Side-chain swaps in a minibinder against a Bradyrhizobium protein

The target is a dinitrogenase iron-molybdenum cofactor biosynthesis domain-containing protein from Bradyrhizobium.

Target sequence: MKIDSTTFGTITIDGKTYEHDVVVRLSGEIVKRKKKLSKKLHGTSHVLSEDEARFLFERGCDQVVIGSGQMGNVHLSPEAEAYFERKGCEVLLKPTPEAIQMFNRSRARRIGLFHVTC

Starting binder: SSPEEEERRKAIAKPILMKYRARGNKLMGQLAEAKANGAPKSEIARIERQIRQLAPILIFLDDFVYDD

All structures and binding effects here are model predictions, and experiments might show otherwise.

Round 1. Our model suggests that M28W/D62S hinders recognition of the target. In the starting binder, M28 on the first helix grazes target Q70 and M71, while D62 on the second forms a salt bridge with target K35 and a hydrogen bond with T117. The variant has no reliable pose, and either swap could be responsible.

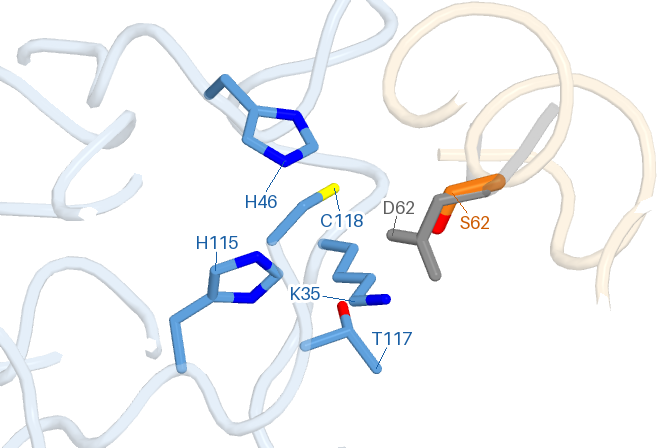
D62S overlaid on the earlier pose near target K35 and T117, with the old side chain gray, the new one orange and target residues blue. Dashes in these pictures mark polar contacts in a single prediction; the discussion ignores those that don't recur across predictions.

Round 2. The E48Q variant is predicted to keep about the strength of the current lead, still the starting design. Neither side chain makes steady target contact from this second-helix position, so the charge appears dispensable. The swap is not retained.

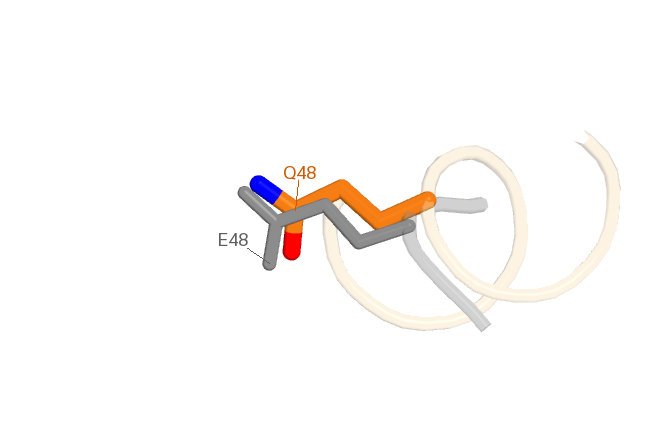
E48Q, with no target residue close enough to draw.

Round 3. Introduced into the current lead, G24F/D62R produces a large loss in predicted binding. Binder G24, on the first helix, only brushes target M71. Phenylalanine may crowd that spot, and arginine puts a positive charge near target K35, but the model finds no dependable pose to test either idea.

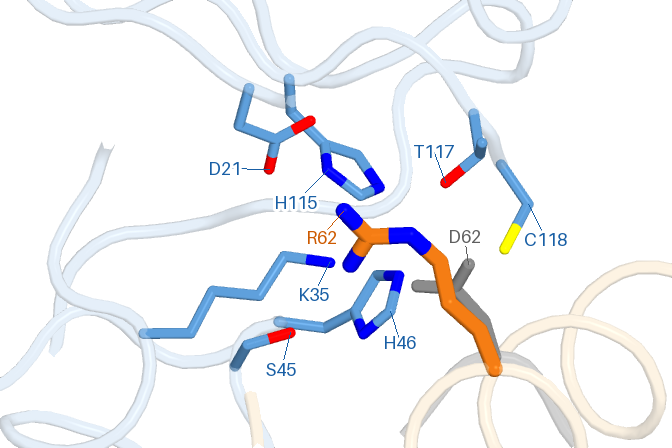
D62R overlaid on the earlier pose near target K35, H46 and T117.

Round 4. Relative to the current lead, L58R/D68N weakens the modelled association. Binder L58, on the second helix, packs against target M71 and C118, and the terminal D68 pairs with target K32. The swaps put charge into a hydrophobic contact and neutralize a salt-bridging side chain. Either could explain why the pose becomes uncertain.

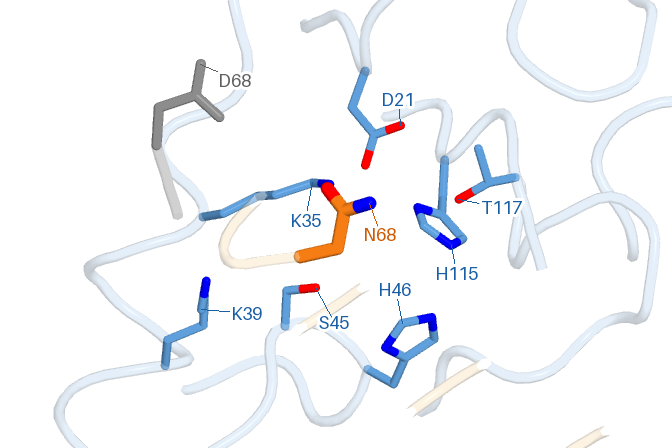
D68N overlaid on the earlier pose, with target K35, K39 and H46 among the residues drawn.

Round 5. Our model suggests that R9L/Q53A has little effect on recognition. These binder positions, one on each helix, lack steady target contact before and after, which probably explains their tolerance. The current lead stands.

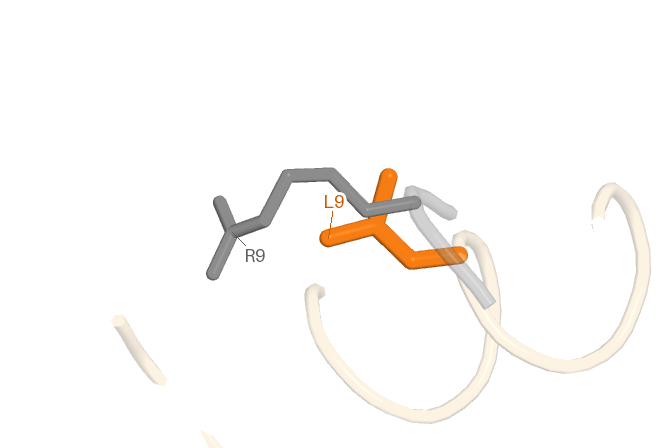
R9L, with no target residue within drawing range.

Round 6. The D68P variant loses predicted strength against the current lead. Proline lacks the side-chain charge that pairs with target K32, and it restricts the binder's tail. No convincing pose remains, suggesting that this end of the chain helps position the binder.

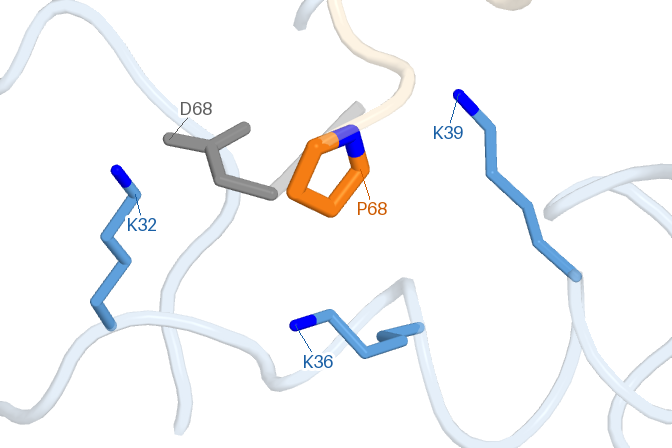
D68P with target K32, K36 and K39.

Round 7. In the current lead, M28W/D68G produces a loss in computed binding and leaves the pose unsettled. Glycine cannot supply the side-chain salt bridge to target K32, consistent with the other replacements of binder D68. The bulky tryptophan may also contribute.

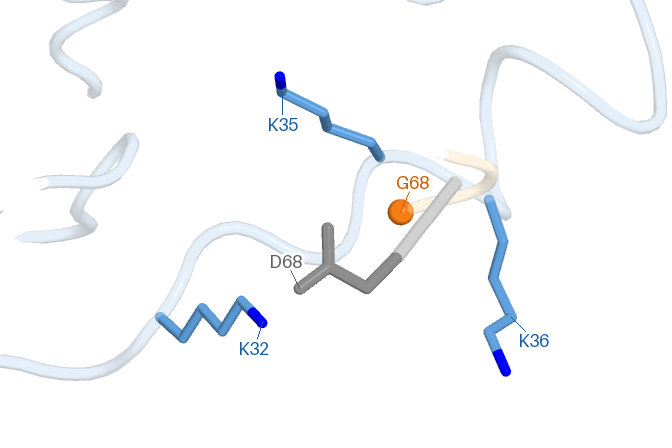
D68G with target K32, K35 and K36.

Round 8. Relative to the current lead, D62S alone weakens the predicted association. Serine is shorter and uncharged, so it cannot reproduce the salt bridge to target K35 and may not reach T117. The pose is again unreliable, so this swap could account for round 1 without M28W.

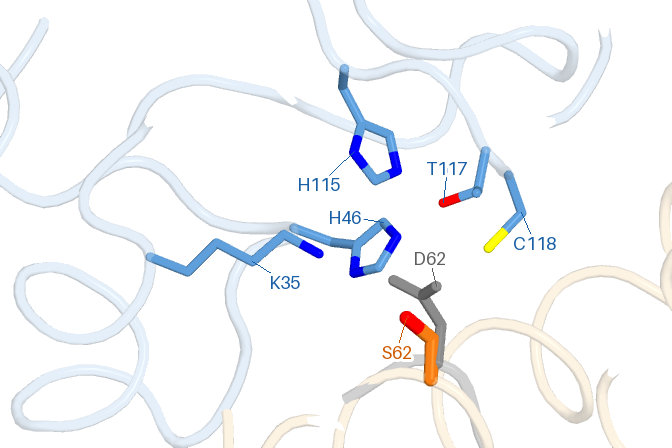
D62S overlaid on the earlier pose near target K35, H115 and T117.

Round 9. Our model suggests that D62E/D63T hinders recognition, and it gives no trustworthy pose. Binder D63, on the second helix, hydrogen-bonds with the target loop at T44, S45 and H46, and makes a backbone hydrogen bond with K39. Threonine drops its charge, while glutamate at 62 keeps the charge but adds length. Either may upset a closely fitted polar network.

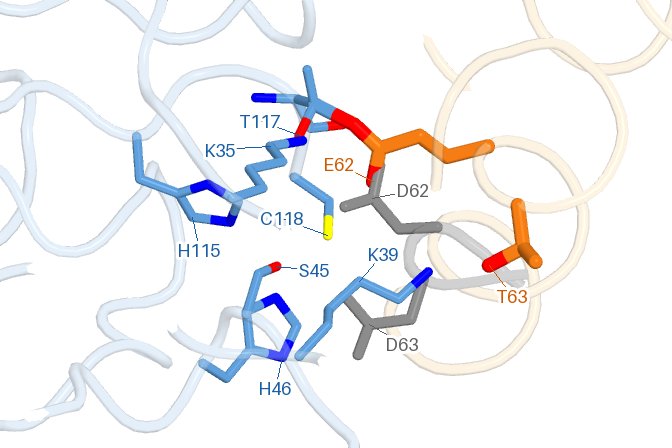
D62E/D63T with target K35, K39, S45, H46 and T117.

Round 10. The I51F/I59V variant is predicted to lose strength against the current lead. On the binder's second helix, I51 rests against target M71, and I59 against H46 and N73. Enlarging one and shortening the other may spoil the fit, but without a firm pose the cause stays open.

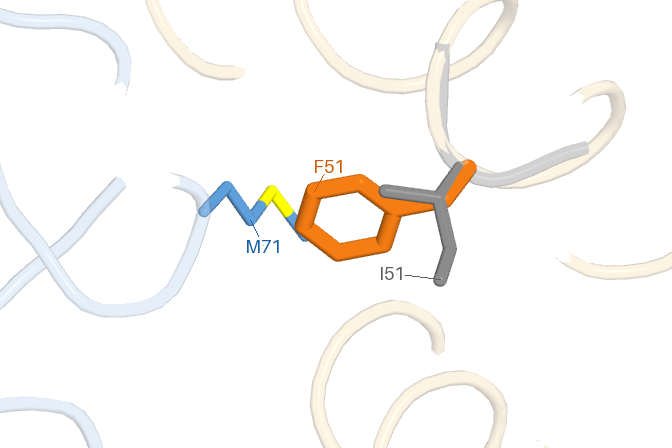
I51F overlaid on the earlier pose beside target M71.

Round 11. Introduced into the current lead, D62Y produces a loss in predicted binding, with no well-defined pose. Tyrosine can hydrogen-bond but is bulky and neutral. Together with the serine, arginine and glutamate variants, this suggests that the pocket by target K35 and T117 prefers a short acidic side chain.

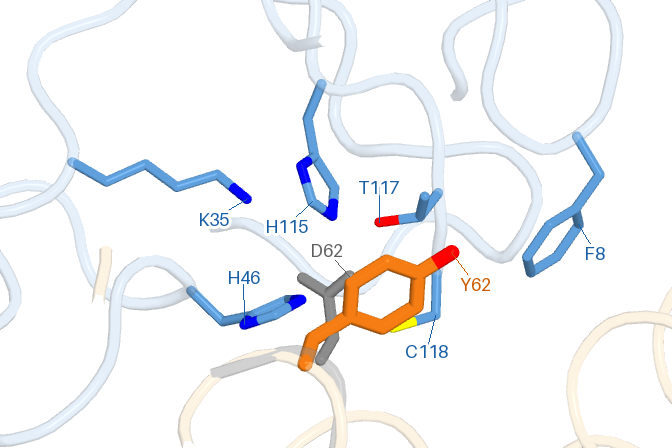
D62Y overlaid on the earlier pose near target F8, K35, H46 and T117.

Round 12. Relative to the current lead, Y66E strengthens the modelled association. This residue in the binder's tail keeps its backbone hydrogen bond with target K39 and now packs against T117. Binder R21, on the first helix, adds packing against target G9 and T117 and a hydrogen bond to the T117 backbone. The benefit may come from this closer fit, as E66 forms no salt bridge. The variant becomes the current lead.

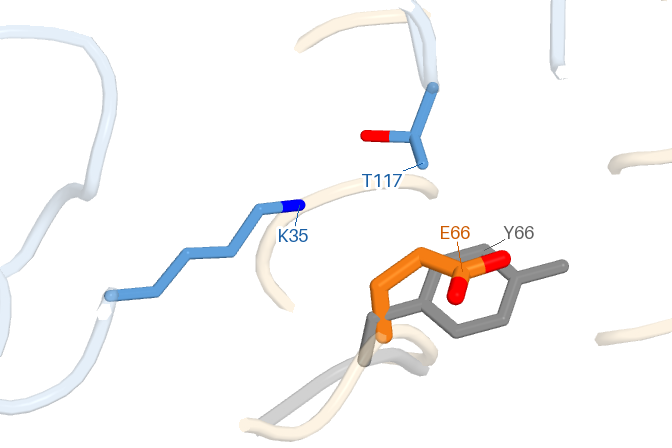
Y66E with target K35 and T117.

Round 13. Our model suggests that R21E/I59V hinders recognition. Binder V59 still touches target H46 and N73, but E21 keeps only its packing against F8, losing G9 and T117. Binder N25, M28 and L58 also lose contacts with target F8. M28 gains packing against target M71 and D62 a hydrogen bond to H46, apparently too little to compensate.

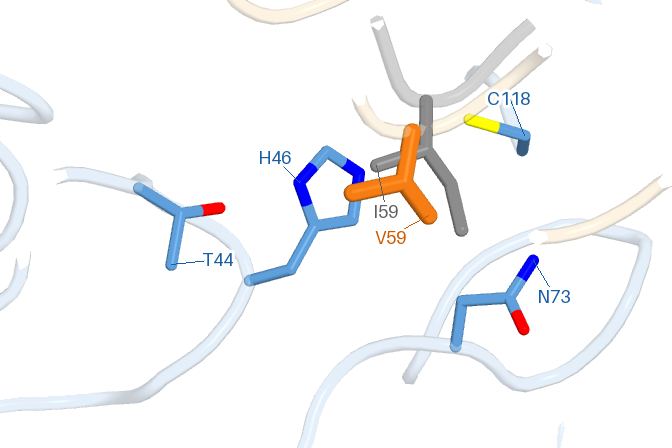
I59V with target T44, H46, N73 and C118.

Round 14. The M28A/I59K variant roughly keeps the predicted strength of the current lead. Alanine gives up packing against target F8, while lysine still lies against H46 and N73, probably through its aliphatic stem. Binder D62 gains a hydrogen bond to target H46. The effects may be small or may cancel, and neither swap is kept.

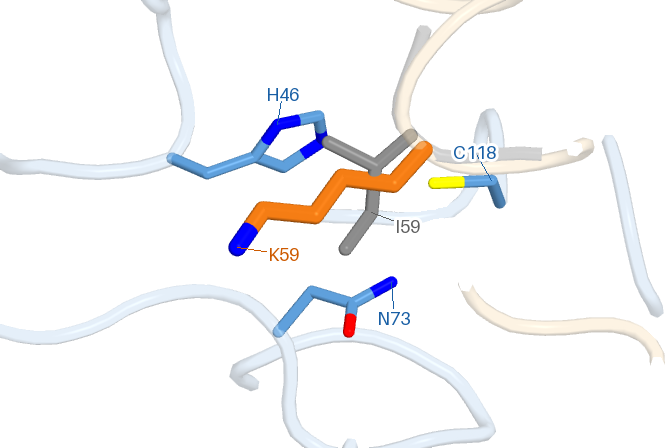
I59K with target H46, N73 and C118.

Round 15. Introduced into the current lead, R21V/E66F produces a gain in predicted binding. The pose shifts, and binder V21 packs against target F8 and M71, giving up G9 and T117. Binder F66 stays against target T117, with its backbone hydrogen bond moving from K39 to K35. Binder N25 and M28 leave target F8, while M18 reaches it, M28 meets M71 and D62 bonds to H46. Better hydrophobic packing is a plausible cause, though neither swap is isolated. Both are carried forward.

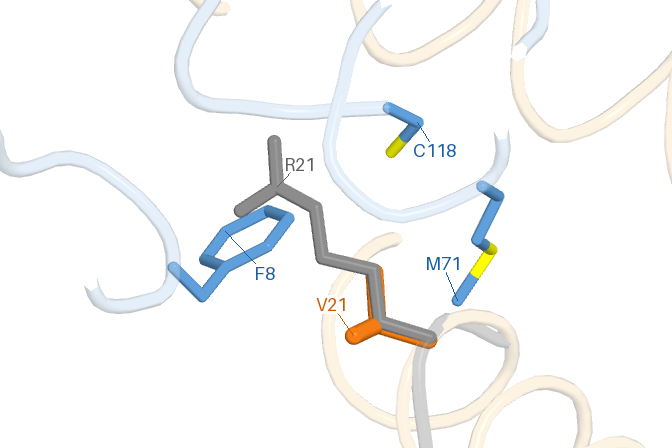
R21V with target F8, M71 and C118, the old binder overlaid on the new pose.

Round 16. Relative to the current lead, N25F/G29A strengthens the predicted association. On the binder's first helix, N25 only skims target M71, whereas F25 packs against F8, Q70 and M71. Position 29 has no steady target contact either way, though alanine may stabilize the helix. The ring is the likelier contributor, but it is not tested alone. This variant becomes the current lead.

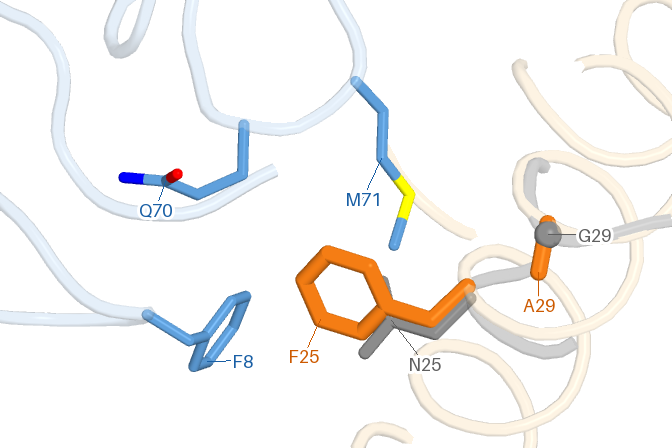
N25F/G29A with target F8, Q70 and M71.

Round 17. Our model suggests that M28Q leaves recognition essentially unchanged. Glutamine is similar in length to methionine and packs against target M71 in its place, so this contact seems not to require a hydrophobic tip. The binder keeps M28.

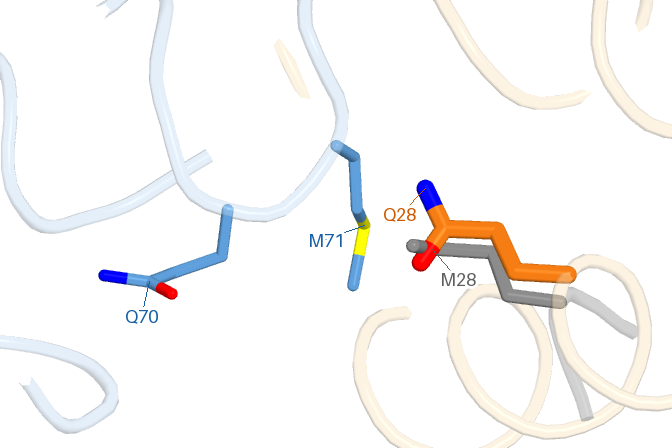
M28Q with target Q70 and M71.

Round 18. The D63P variant loses predicted strength against the current lead. The aspartate's hydrogen bonds and packing with target K39, T44 and S45 disappear, and proline only grazes H46. Binder F66 also loses its backbone bond with target K35, while L17 gains packing against C118. Proline lacks a polar side chain and may also distort the helix end. The swap is discarded.

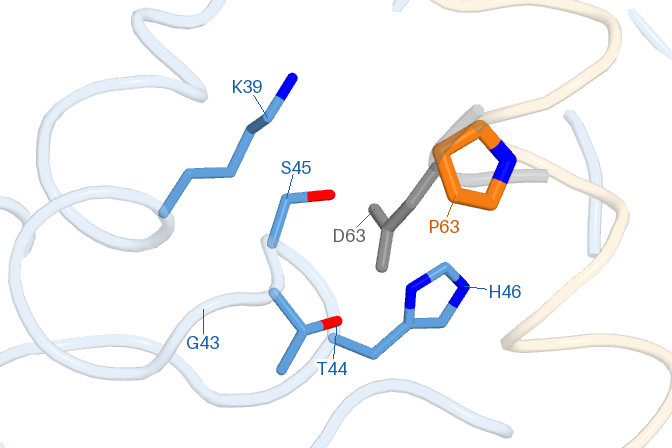
D63P with target K39, T44, S45 and H46.

The best design overall comes from round 16 and differs from the start by R21V/N25F/G29A/Y66F. It is predicted to bind far better than the starting design, with a confidently modelled interface.

Final binder: SSPEEEERRKAIAKPILMKYVARGFKLMAQLAEAKANGAPKSEIARIERQIRQLAPILIFLDDFVFDD

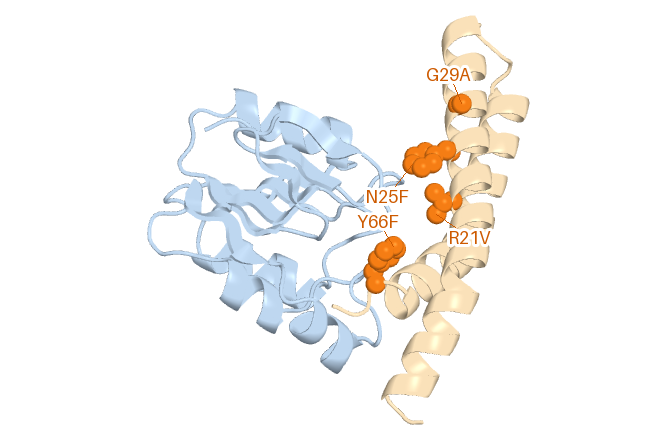
The final complex, with the target pale blue, the binder pale orange and side chains that differ from the start as orange spheres.

The predictions favor a binder that combines hydrophobic packing with acidic anchors. Binder M18, V21, F25 and M28 cover the target patch formed by F8, Q70 and M71, and F66 lies against F8 and T117. On the second helix, binder L58 meets target C118, and I59 meets H46 and N73. Position 28 tolerates glutamine, and 59 accepts lysine alongside M28A.

Aspartate is favored at binder positions 62, 63 and 68. In the final model, D62 hydrogen-bonds with target H46, H115 and T117, D63 holds the T44–S45 loop, and D68 forms salt bridges with K32 and K35. Every variant replacing one of these aspartates has weaker predicted binding, so they are best preserved. Variants with tryptophan at 28, phenylalanine at 24 or 51, glutamate at 21, arginine at 58 or valine at 59 are also disfavored, though these swaps appear only in pairs.